The target was a signal transduction histidine kinase dimerisation/phosphoacceptor domain-containing protein.

Target sequence (residues unprefixed): MNLGALIVDSGKEGVPISAEDFEYLQVIGQLISAIVGRKALIQQLMQSCRRQEAILMEAAHNFRNSIVIIGGFSRRIAKLTENTEIAKIALELQEEVRDLEKHFAEFEKNINLEI

Starting antibody Fv (heavy chain H: and light chain L:, each numbered sequentially): VH: EVKLEESGGGLVQPGGSMKLSCAASGFDLKNAWMDWVRQSPEKGLEWVAEIGSYYDGSAIHYAESVKGRFTVSRDDSKSSVYLQMNSLRAEDTGIYYCSGDVIFYWGQGTLVTVSA VL: QVVLTQSPGIMSASPGEKVTITCSASSSVLQVYWFQQKPGTSPKLWIYSTKKLESGVPARFRGSGSGTSYSLTISRMEAEDAATYYCQQDHRVLTTFGGGTKLEIK

Co-folded model of the target and the binder:
Amino acid sequence: MNLGALIVDSGKEGVPISAEDFEYLQVIGQLISAIVGRKALIQQLMQSCRRQEAILMEAAHNFRNSIVIIGGFSRRIAKLTENTEIAKIALELQEEVRDLEKHFAEFEKNINLEI
Amino acid sequence: EVKLEESGGGLVQPGGSMKLSCAASGFDLKNAWMDWVRQSPEKGLEWVAEIGSYYDGSAIHYAESVKGRFTVSRDDSKSSVYLQMNSLRAEDTGIYYCSGDVIFYWGQGTLVTVSA
Amino acid sequence: QVVLTQSPGIMSASPGEKVTITCSASSSVLQVYWFQQKPGTSPKLWIYSTKKLESGVPARFRGSGSGTSYSLTISRMEAEDAATYYCQQDHRVLTTFGGGTKLEIK
Repeated sequence: MNLGALIVDSGKEGVPISAEDFEYLQVIGQLISAIVGRKALIQQLMQSCRRQEAILMEAAHNFRNSIVIIGGFSRRIAKLTENTEIAKIALELQEEVRDLEKHFAEFEKNINLEI
Repeated sequence: EVKLEESGGGLVQPGGSMKLSCAASGFDLKNAWMDWVRQSPEKGLEWVAEIGSYYDGSAIHYAESVKGRFTVSRDDSKSSVYLQMNSLRAEDTGIYYCSGDVIFYWGQGTLVTVSA
Repeated sequence: QVVLTQSPGIMSASPGEKVTITCSASSSVLQVYWFQQKPGTSPKLWIYSTKKLESGVPARFRGSGSGTSYSLTISRMEAEDAATYYCQQDHRVLTTFGGGTKLEIK
């Protein structure tokens, strides 16, 4: 995609653009193109970062909600059953839920998802 | 980050009533099994009540010492759990905490003083 | 209802001393939790699943036990370990806490 064109003339009849002036204008055009291109890339990167942050924040919210749900069911099973083996399994599940919450909380801190 | 914040404590006369609130953020309260726990110098930590999540069909249980006097409730649209305390006694004095789902999260507590 | 009885109720320990706090259950439980509480703060989960240390808990702490007998041990007491410790159970019966053990530094 073309970023644009630089149009110049001498402004006076019959005065040619010197080879030195033309070379200088080419450098200016290259500088303008690089600045415009860099701004566009910076804007794309910033937008991608904002989108990734939103995806990670939504994923973090959903994951924590799932941990809370699983923890609640495991606690309920442990309290409702008279079968010691089922209660043991439910408590082992609660242990894994706590381990998972700990790892996820550390992951959230390391990524610095809160701004 | 999960936050629990208790409020509504204060000074009350024996036989009086008081309602505590627990505001939750950082998770969807609808998914959580919530507890009230109190603390006094004489008895230390004492579990008071529990209320199950939306998925638990509103399971509600009370400690024998408060049964019939206290009512736990929740309003998931306000992300809040409540403890209505009636017929208060001196032995109900203490710091009241709300606690979320298998004791992962604790609030800062709110002080309830029952004194003539 | 499961009654948890902690022993001792209060104790003092010198720096470097081994400390053991016990929690006896009135009937068999499958596991206990331990909480640490310092004055003016909320209780903090310290040990879960009887023997697993929570994040940030020093390795000098150890949990052990089964059935009706559980303990929390500090291999070498430090000043920052002075606090009140509570055991707790939360399976198939209503949640109950031990009476607490106040641990002081000498």

All structures and outcomes here were predicted rather than measured, and real binding may differ.

## Variant 1

Changing H:tyrosine 105 to serine, L:tyrosine 33 to leucine and L:serine 49 to threonine gave a predicted loss against the starting design. The original residues had hydrogen-bonded to target Glu101, Gln94 and Glu95, respectively. No replacement kept its bond, which probably explained the decline.

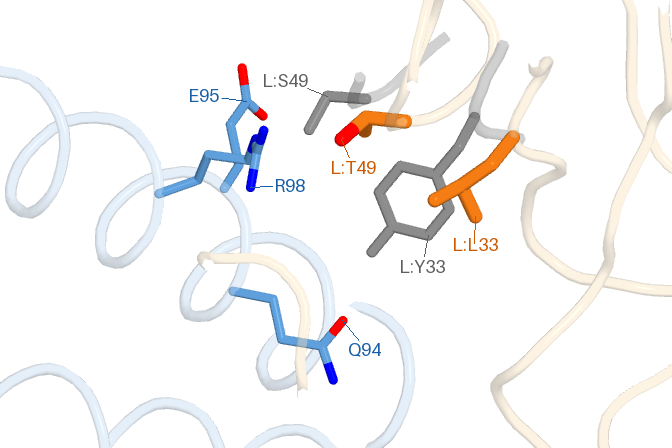
L:serine 49 to threonine and L:tyrosine 33 to leucine near Gln94, Glu95 and Arg98, with old side chains gray, new ones orange and target residues blue. Only one of the repeated predictions is pictured each time, with dashes for its possible hydrogen bonds; the description keeps to bonds found in a majority of the models.

## Variant 2

With H:valine 102 to glutamine, L:histidine 91 to glutamine and L:valine 93 to isoleucine, computed binding went up, making this the current lead. In CDR-H3, valine had only grazed the target, whereas the longer glutamine rested against Arg75. In CDR-L3, L:Gln91 preserved the contact with Leu91, and the L:Ile93 backbone gained a hydrogen bond to Lys79. Closer engagement of this basic patch may have helped.

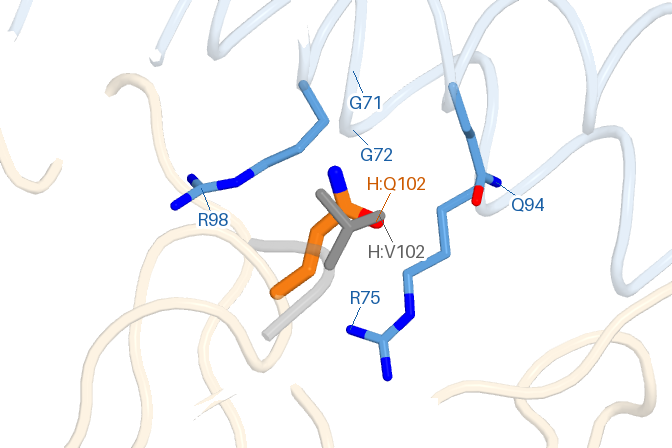
H:valine 102 to glutamine near Gly71, Arg75 and Arg98.

## Variant 3

Together, H:aspartate 56 to leucine, H:isoleucine 103 to tyrosine, L:tyrosine 48 to phenylalanine and L:aspartate 90 to serine ranked far worse than the current lead. Salt bridges disappeared from H:Asp56 to Arg76 and from L:Asp90 to Arg75 and Lys79. Lacking a hydroxyl, framework L:Phe48 also gave up hydrogen bonds to Asp99 and Lys102. New packing apparently could not replace these polar partners.

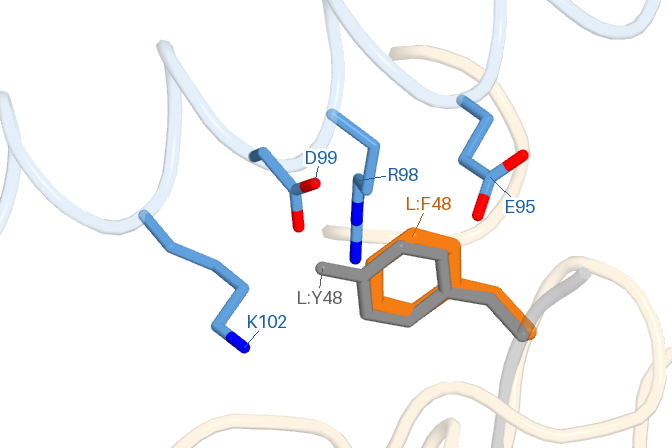
L:tyrosine 48 to phenylalanine near Arg98, Asp99 and Lys102.

## Variant 4

Changing H:aspartate 56 to glutamate and L:glutamate 54 to phenylalanine left computed binding about level, and neither was kept. In CDR-H2, H:Glu56 exchanged the Arg76 salt bridge for backbone-mediated hydrogen bonds with Phe73 and Arg76. In CDR-L2, a salt bridge to Arg98 gave way to packing against Glu101 and Lys102. The trades seemed to cancel.

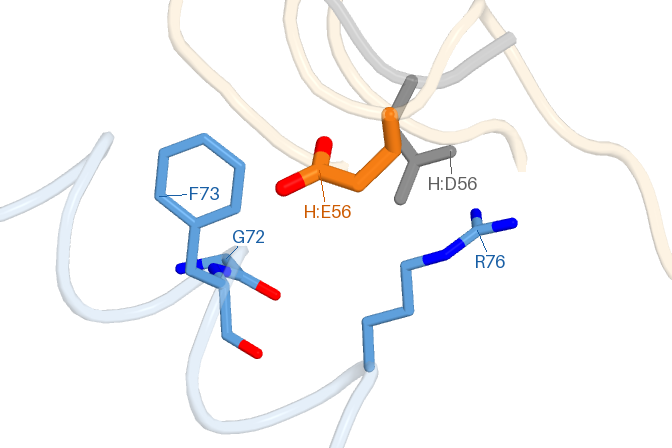
H:aspartate 56 to glutamate beside Gly72, Phe73 and Arg76.

## Variant 5

The changes H:aspartate 35 to tyrosine, H:aspartate 101 to serine, L:aspartate 90 to serine and L:threonine 95 to methionine produced a large predicted loss. The antibody could not be placed reliably, so its new contacts were unknown. In the current lead, H:Asp35 and L:Asp90 paired with Arg75, while L:Asp90 and L:Thr95 held Lys79, suggesting that an anchor had been removed.

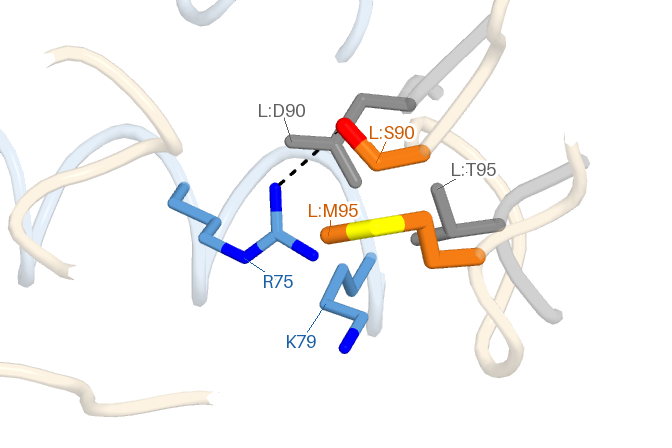
L:aspartate 90 to serine and L:threonine 95 to methionine, with Arg75 and Lys79.

## Variant 6

Combining H:aspartate 56 to phenylalanine, H:aspartate 101 to histidine and H:phenylalanine 104 to tyrosine left the ranking essentially unchanged, and the current lead stayed. H:Phe56 covered Ile69, Gly72 and Phe73 at the expense of the Arg76 salt bridge. H:His101 removed a negative charge near target Glu101 and met Arg75, which H:Gln102 no longer contacted. H:Tyr104 lay against Arg98, as phenylalanine had.

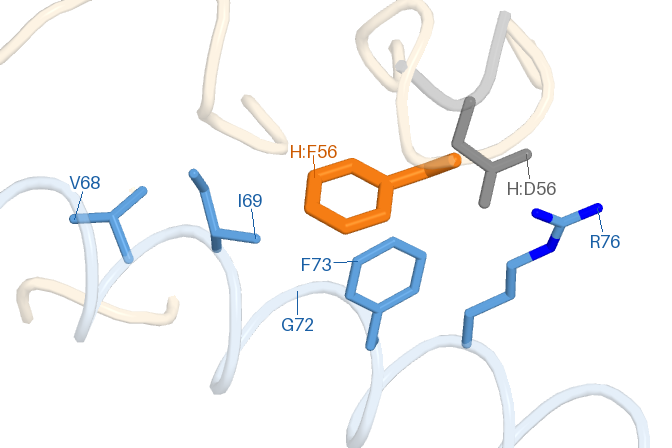
H:aspartate 56 to phenylalanine near Ile69, Gly72, Phe73 and Arg76.

## Variant 7

After H:serine 58 to tyrosine, H:phenylalanine 104 to arginine, L:leucine 30 to valine and L:lysine 52 to threonine, the modelled interaction got much weaker. H:Ser58's hydrogen bond to Arg76 vanished, as did L:Lys52's salt bridges to Glu95 and Asp99. The shorter L:Val30 reached Leu91 but no longer Ala87 or Lys88. H:Arg104 paired with Glu101, although repulsion from nearby Arg98 may have offset that.

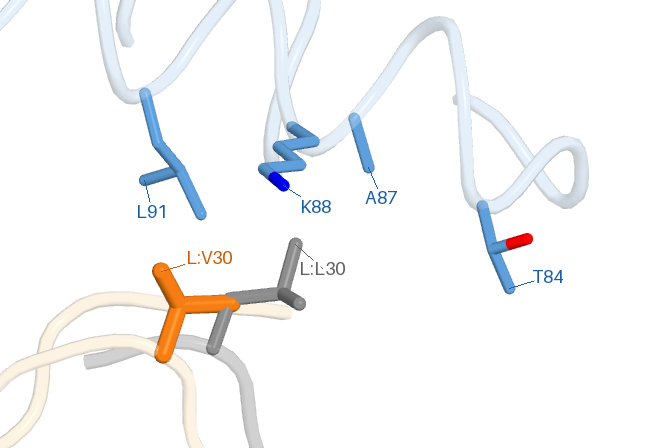
L:leucine 30 to valine beside Ala87, Lys88 and Leu91.

## Variant 8

Changing L:tyrosine 48 to arginine and L:aspartate 90 to tyrosine was predicted to diminish binding. L:Arg48 replaced hydrogen bonds to Asp99 and Lys102 with salt bridges to Glu95 and Asp99, but sat near the positive Arg98. L:Tyr90 lay against Arg75 and hydrogen-bonded to Gln94, probably a poor substitute for charge pairing with Arg75 and Lys79.

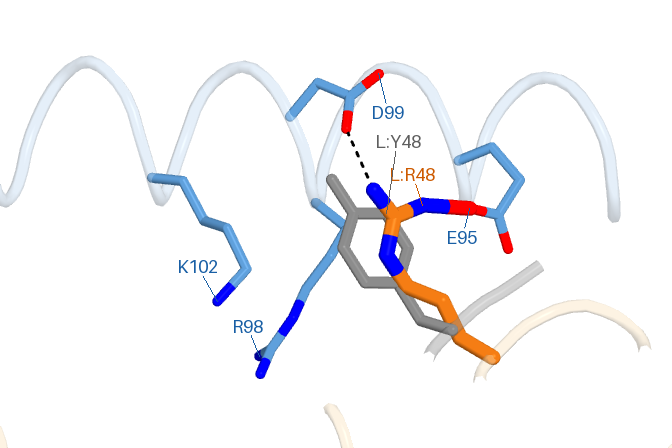
L:tyrosine 48 to arginine among Glu95, Arg98, Asp99 and Lys102.

## Variant 9

The set of H:aspartate 28 to alanine, H:isoleucine 103 to phenylalanine, H:phenylalanine 104 to tyrosine and L:arginine 92 to lysine brought a predicted gain and became the current lead. H:Tyr104 kept the packing against Arg98, and the others remained marginal contacts. Elsewhere, the H:Asp101 backbone bonded to Arg98 and L:Ile93 settled against Lys79, while L:Glu54 lost its salt bridge. The contacts did not clearly explain the gain.

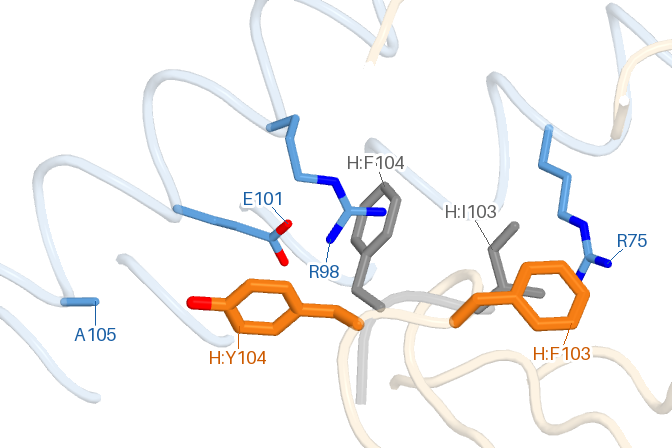
H:phenylalanine 104 to tyrosine and H:isoleucine 103 to phenylalanine, with Arg75, Arg98 and Glu101.

## Variant 10

With H:aspartate 35 to tryptophan, H:aspartate 56 to lysine and L:aspartate 90 to tryptophan, computed binding went down sharply. No dependable complex emerged. Bulky rings replaced acids that had held Arg75 and Lys79, and lysine added positive charge at a position that had touched Arg76. Both crowding and charge mismatch were plausible causes.

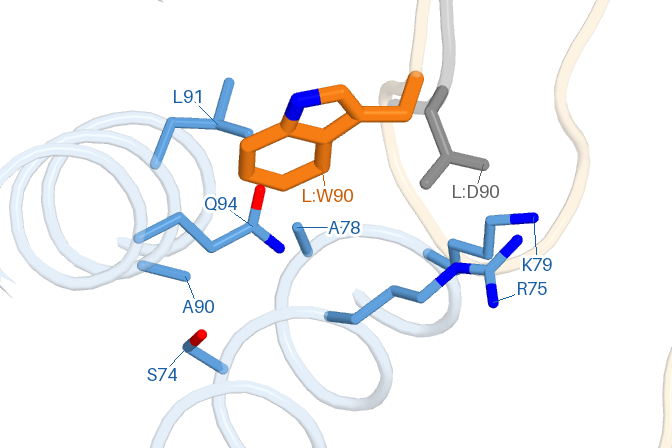
L:aspartate 90 to tryptophan, overlaid on the earlier design's pose near Arg75, Ala78 and Lys79.

## Variant 11

The variant carrying H:aspartate 35 to threonine, L:leucine 30 to alanine and L:isoleucine 93 to tryptophan ranked far worse. Its placement was too uncertain to read contacts. Threonine could not reproduce the salt bridge from CDR-H1 to Arg75, alanine offered less surface for Ala87, Lys88 and Leu91, and tryptophan may have crowded Lys79.

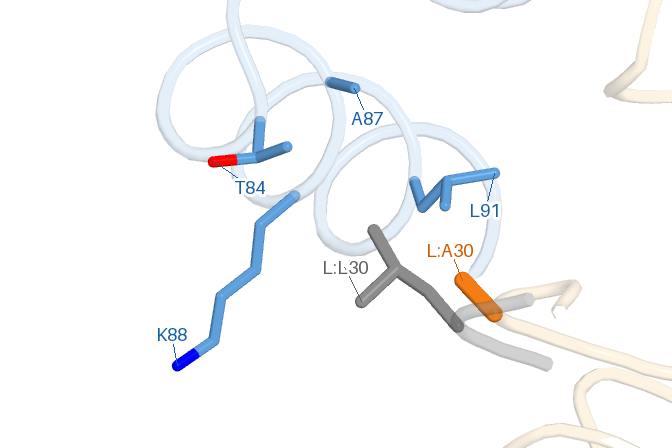
L:leucine 30 to alanine, with Ala87, Lys88 and Leu91.

## Variant 12

Changing H:aspartate 56 to phenylalanine and L:tyrosine 33 to glutamine was predicted to boost binding, and both entered the current lead. H:Phe56 spread over Ile69, Gly72 and Phe73, and its backbone hydrogen-bonded to Arg76. L:Gln33 lost the tyrosine's bond to Gln94, but L:Gln31 supplied one instead.

The same phenylalanine had appeared in variant 6 without a net gain. By now H:Asp56 had no salt bridge left to lose, perhaps making the exchange cheaper, although the accompanying changes also differed.

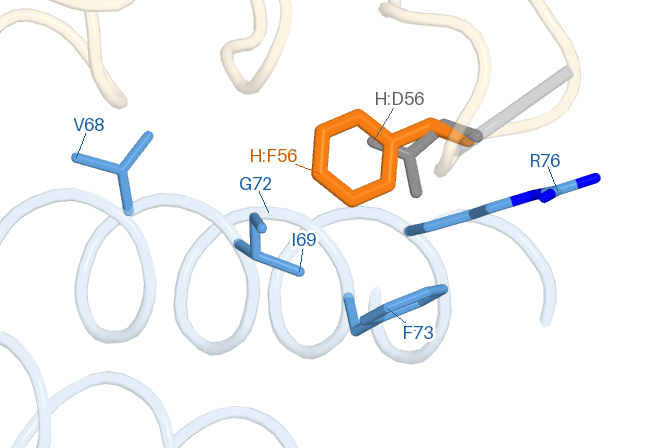
H:aspartate 56 to phenylalanine beside Ile69, Gly72, Phe73 and Arg76.

## Variant 13

Following H:asparagine 31 to threonine, H:tyrosine 55 to threonine, H:phenylalanine 56 to methionine and L:leucine 30 to phenylalanine, the modelled interaction got weaker. Both CDR-H2 replacements lost Ile69, and H:Thr55 only brushed Phe73, suggesting that rings covered this hydrophobic patch better. L:Phe30 also lost Ala87, while H:Thr31 added contact with Asn65.

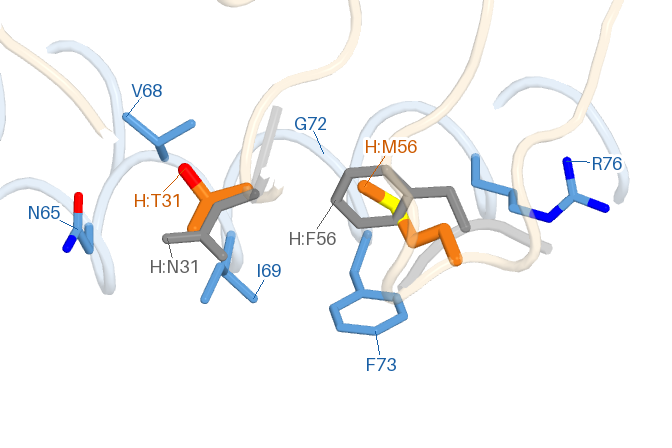
H:phenylalanine 56 to methionine and H:asparagine 31 to threonine near Asn65, Ile69 and Phe73.

## Variant 14

Introducing H:tyrosine 104 to glycine, L:leucine 30 to glutamine, L:glutamine 31 to methionine and L:serine 55 to arginine gave a predicted loss. Glycine removed the ring lying against Arg98 and Glu101. In CDR-L1, L:Met31 dropped the hydrogen bond to Gln94, and L:Gln30 traded Ala87 packing for a bond to the Thr84 backbone. L:Arg55 reached beyond Lys102 to Ala105 and Glu106, apparently without compensating.

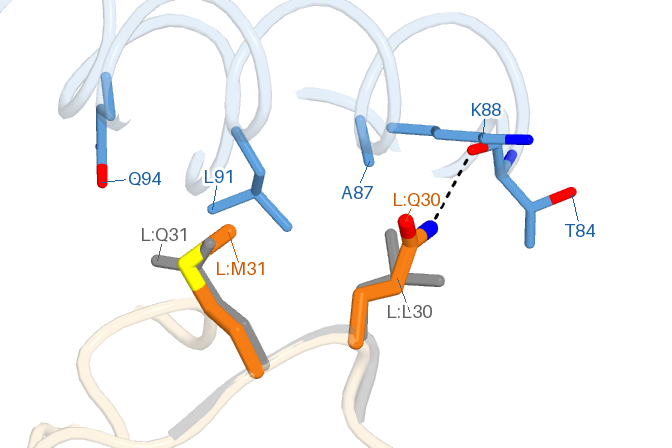
L:leucine 30 to glutamine and L:glutamine 31 to methionine near Thr84, Leu91 and Gln94.

## Variant 15

The combination of H:phenylalanine 56 to methionine, H:glutamine 102 to glutamate, L:serine 49 to lysine and L:threonine 95 to isoleucine was predicted to diminish binding greatly. No trustworthy arrangement was found, leaving the cause open. The replaced residues had contacted the Ile69 patch, Arg75, Glu95 and Lys79, respectively. As in variant 5, losing the L:Thr95 hydroxyl beside Lys79 may have contributed.

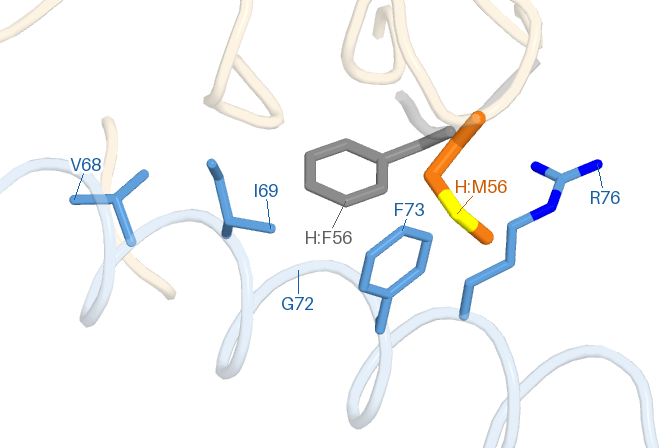
H:phenylalanine 56 to methionine, with Ile69, Gly72 and Phe73.

## Final design

Variant 12 was the best overall, carrying its own changes and those of variants 2 and 9. It ranked far better than the start, with moderate confidence in its predicted interface.

Final sequence: VH: EVKLEESGGGLVQPGGSMKLSCAASGFALKNAWMDWVRQSPEKGLEWVAEIGSYYFGSAIHYAESVKGRFTVSRDDSKSSVYLQMNSLRAEDTGIYYCSGDQFYYWGQGTLVTVSA VL: QVVLTQSPGIMSASPGEKVTITCSASSSVLQVQWFQQKPGTSPKLWIYSTKKLESGVPARFRGSGSGTSYSLTISRMEAEDAATYYCQQDQKILTTFGGGTKLEIK

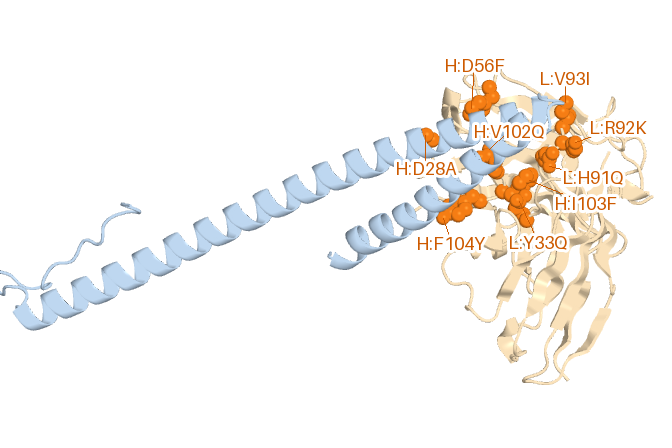
The final complex, with the target pale blue, the binder pale orange and side chains differing from the start as orange spheres.

## What the predictions favored

Because changes always came in groups, these preferences were inferences. The clearest was for acidic and polar partners around target Arg75 and Lys79, supplied by H:Asp35, H:Glu50, L:Asp90 and L:Thr95, with support from H:Gln102 and L:Ile93. Every variant replacing H:Asp35, L:Asp90 or L:Thr95 ranked worse.

Around that center, the predictions favored aromatic H:Tyr55 and H:Phe56 over Ile69 and Phe73, L:Leu30 against Ala87, Lys88 and Leu91, and a hydrogen-bond partner for Gln94. The mixed charges from Glu95 to Lys102 suited the hydroxyl of L:Tyr48, the positive L:Lys52 and a ring such as H:Tyr104.

The changes to avoid were neutral or bulky replacements for the acids facing Arg75 and Lys79, new positive charges close to Arg98, loss of the packing rings, and smaller, larger or polar substitutes for L:Leu30.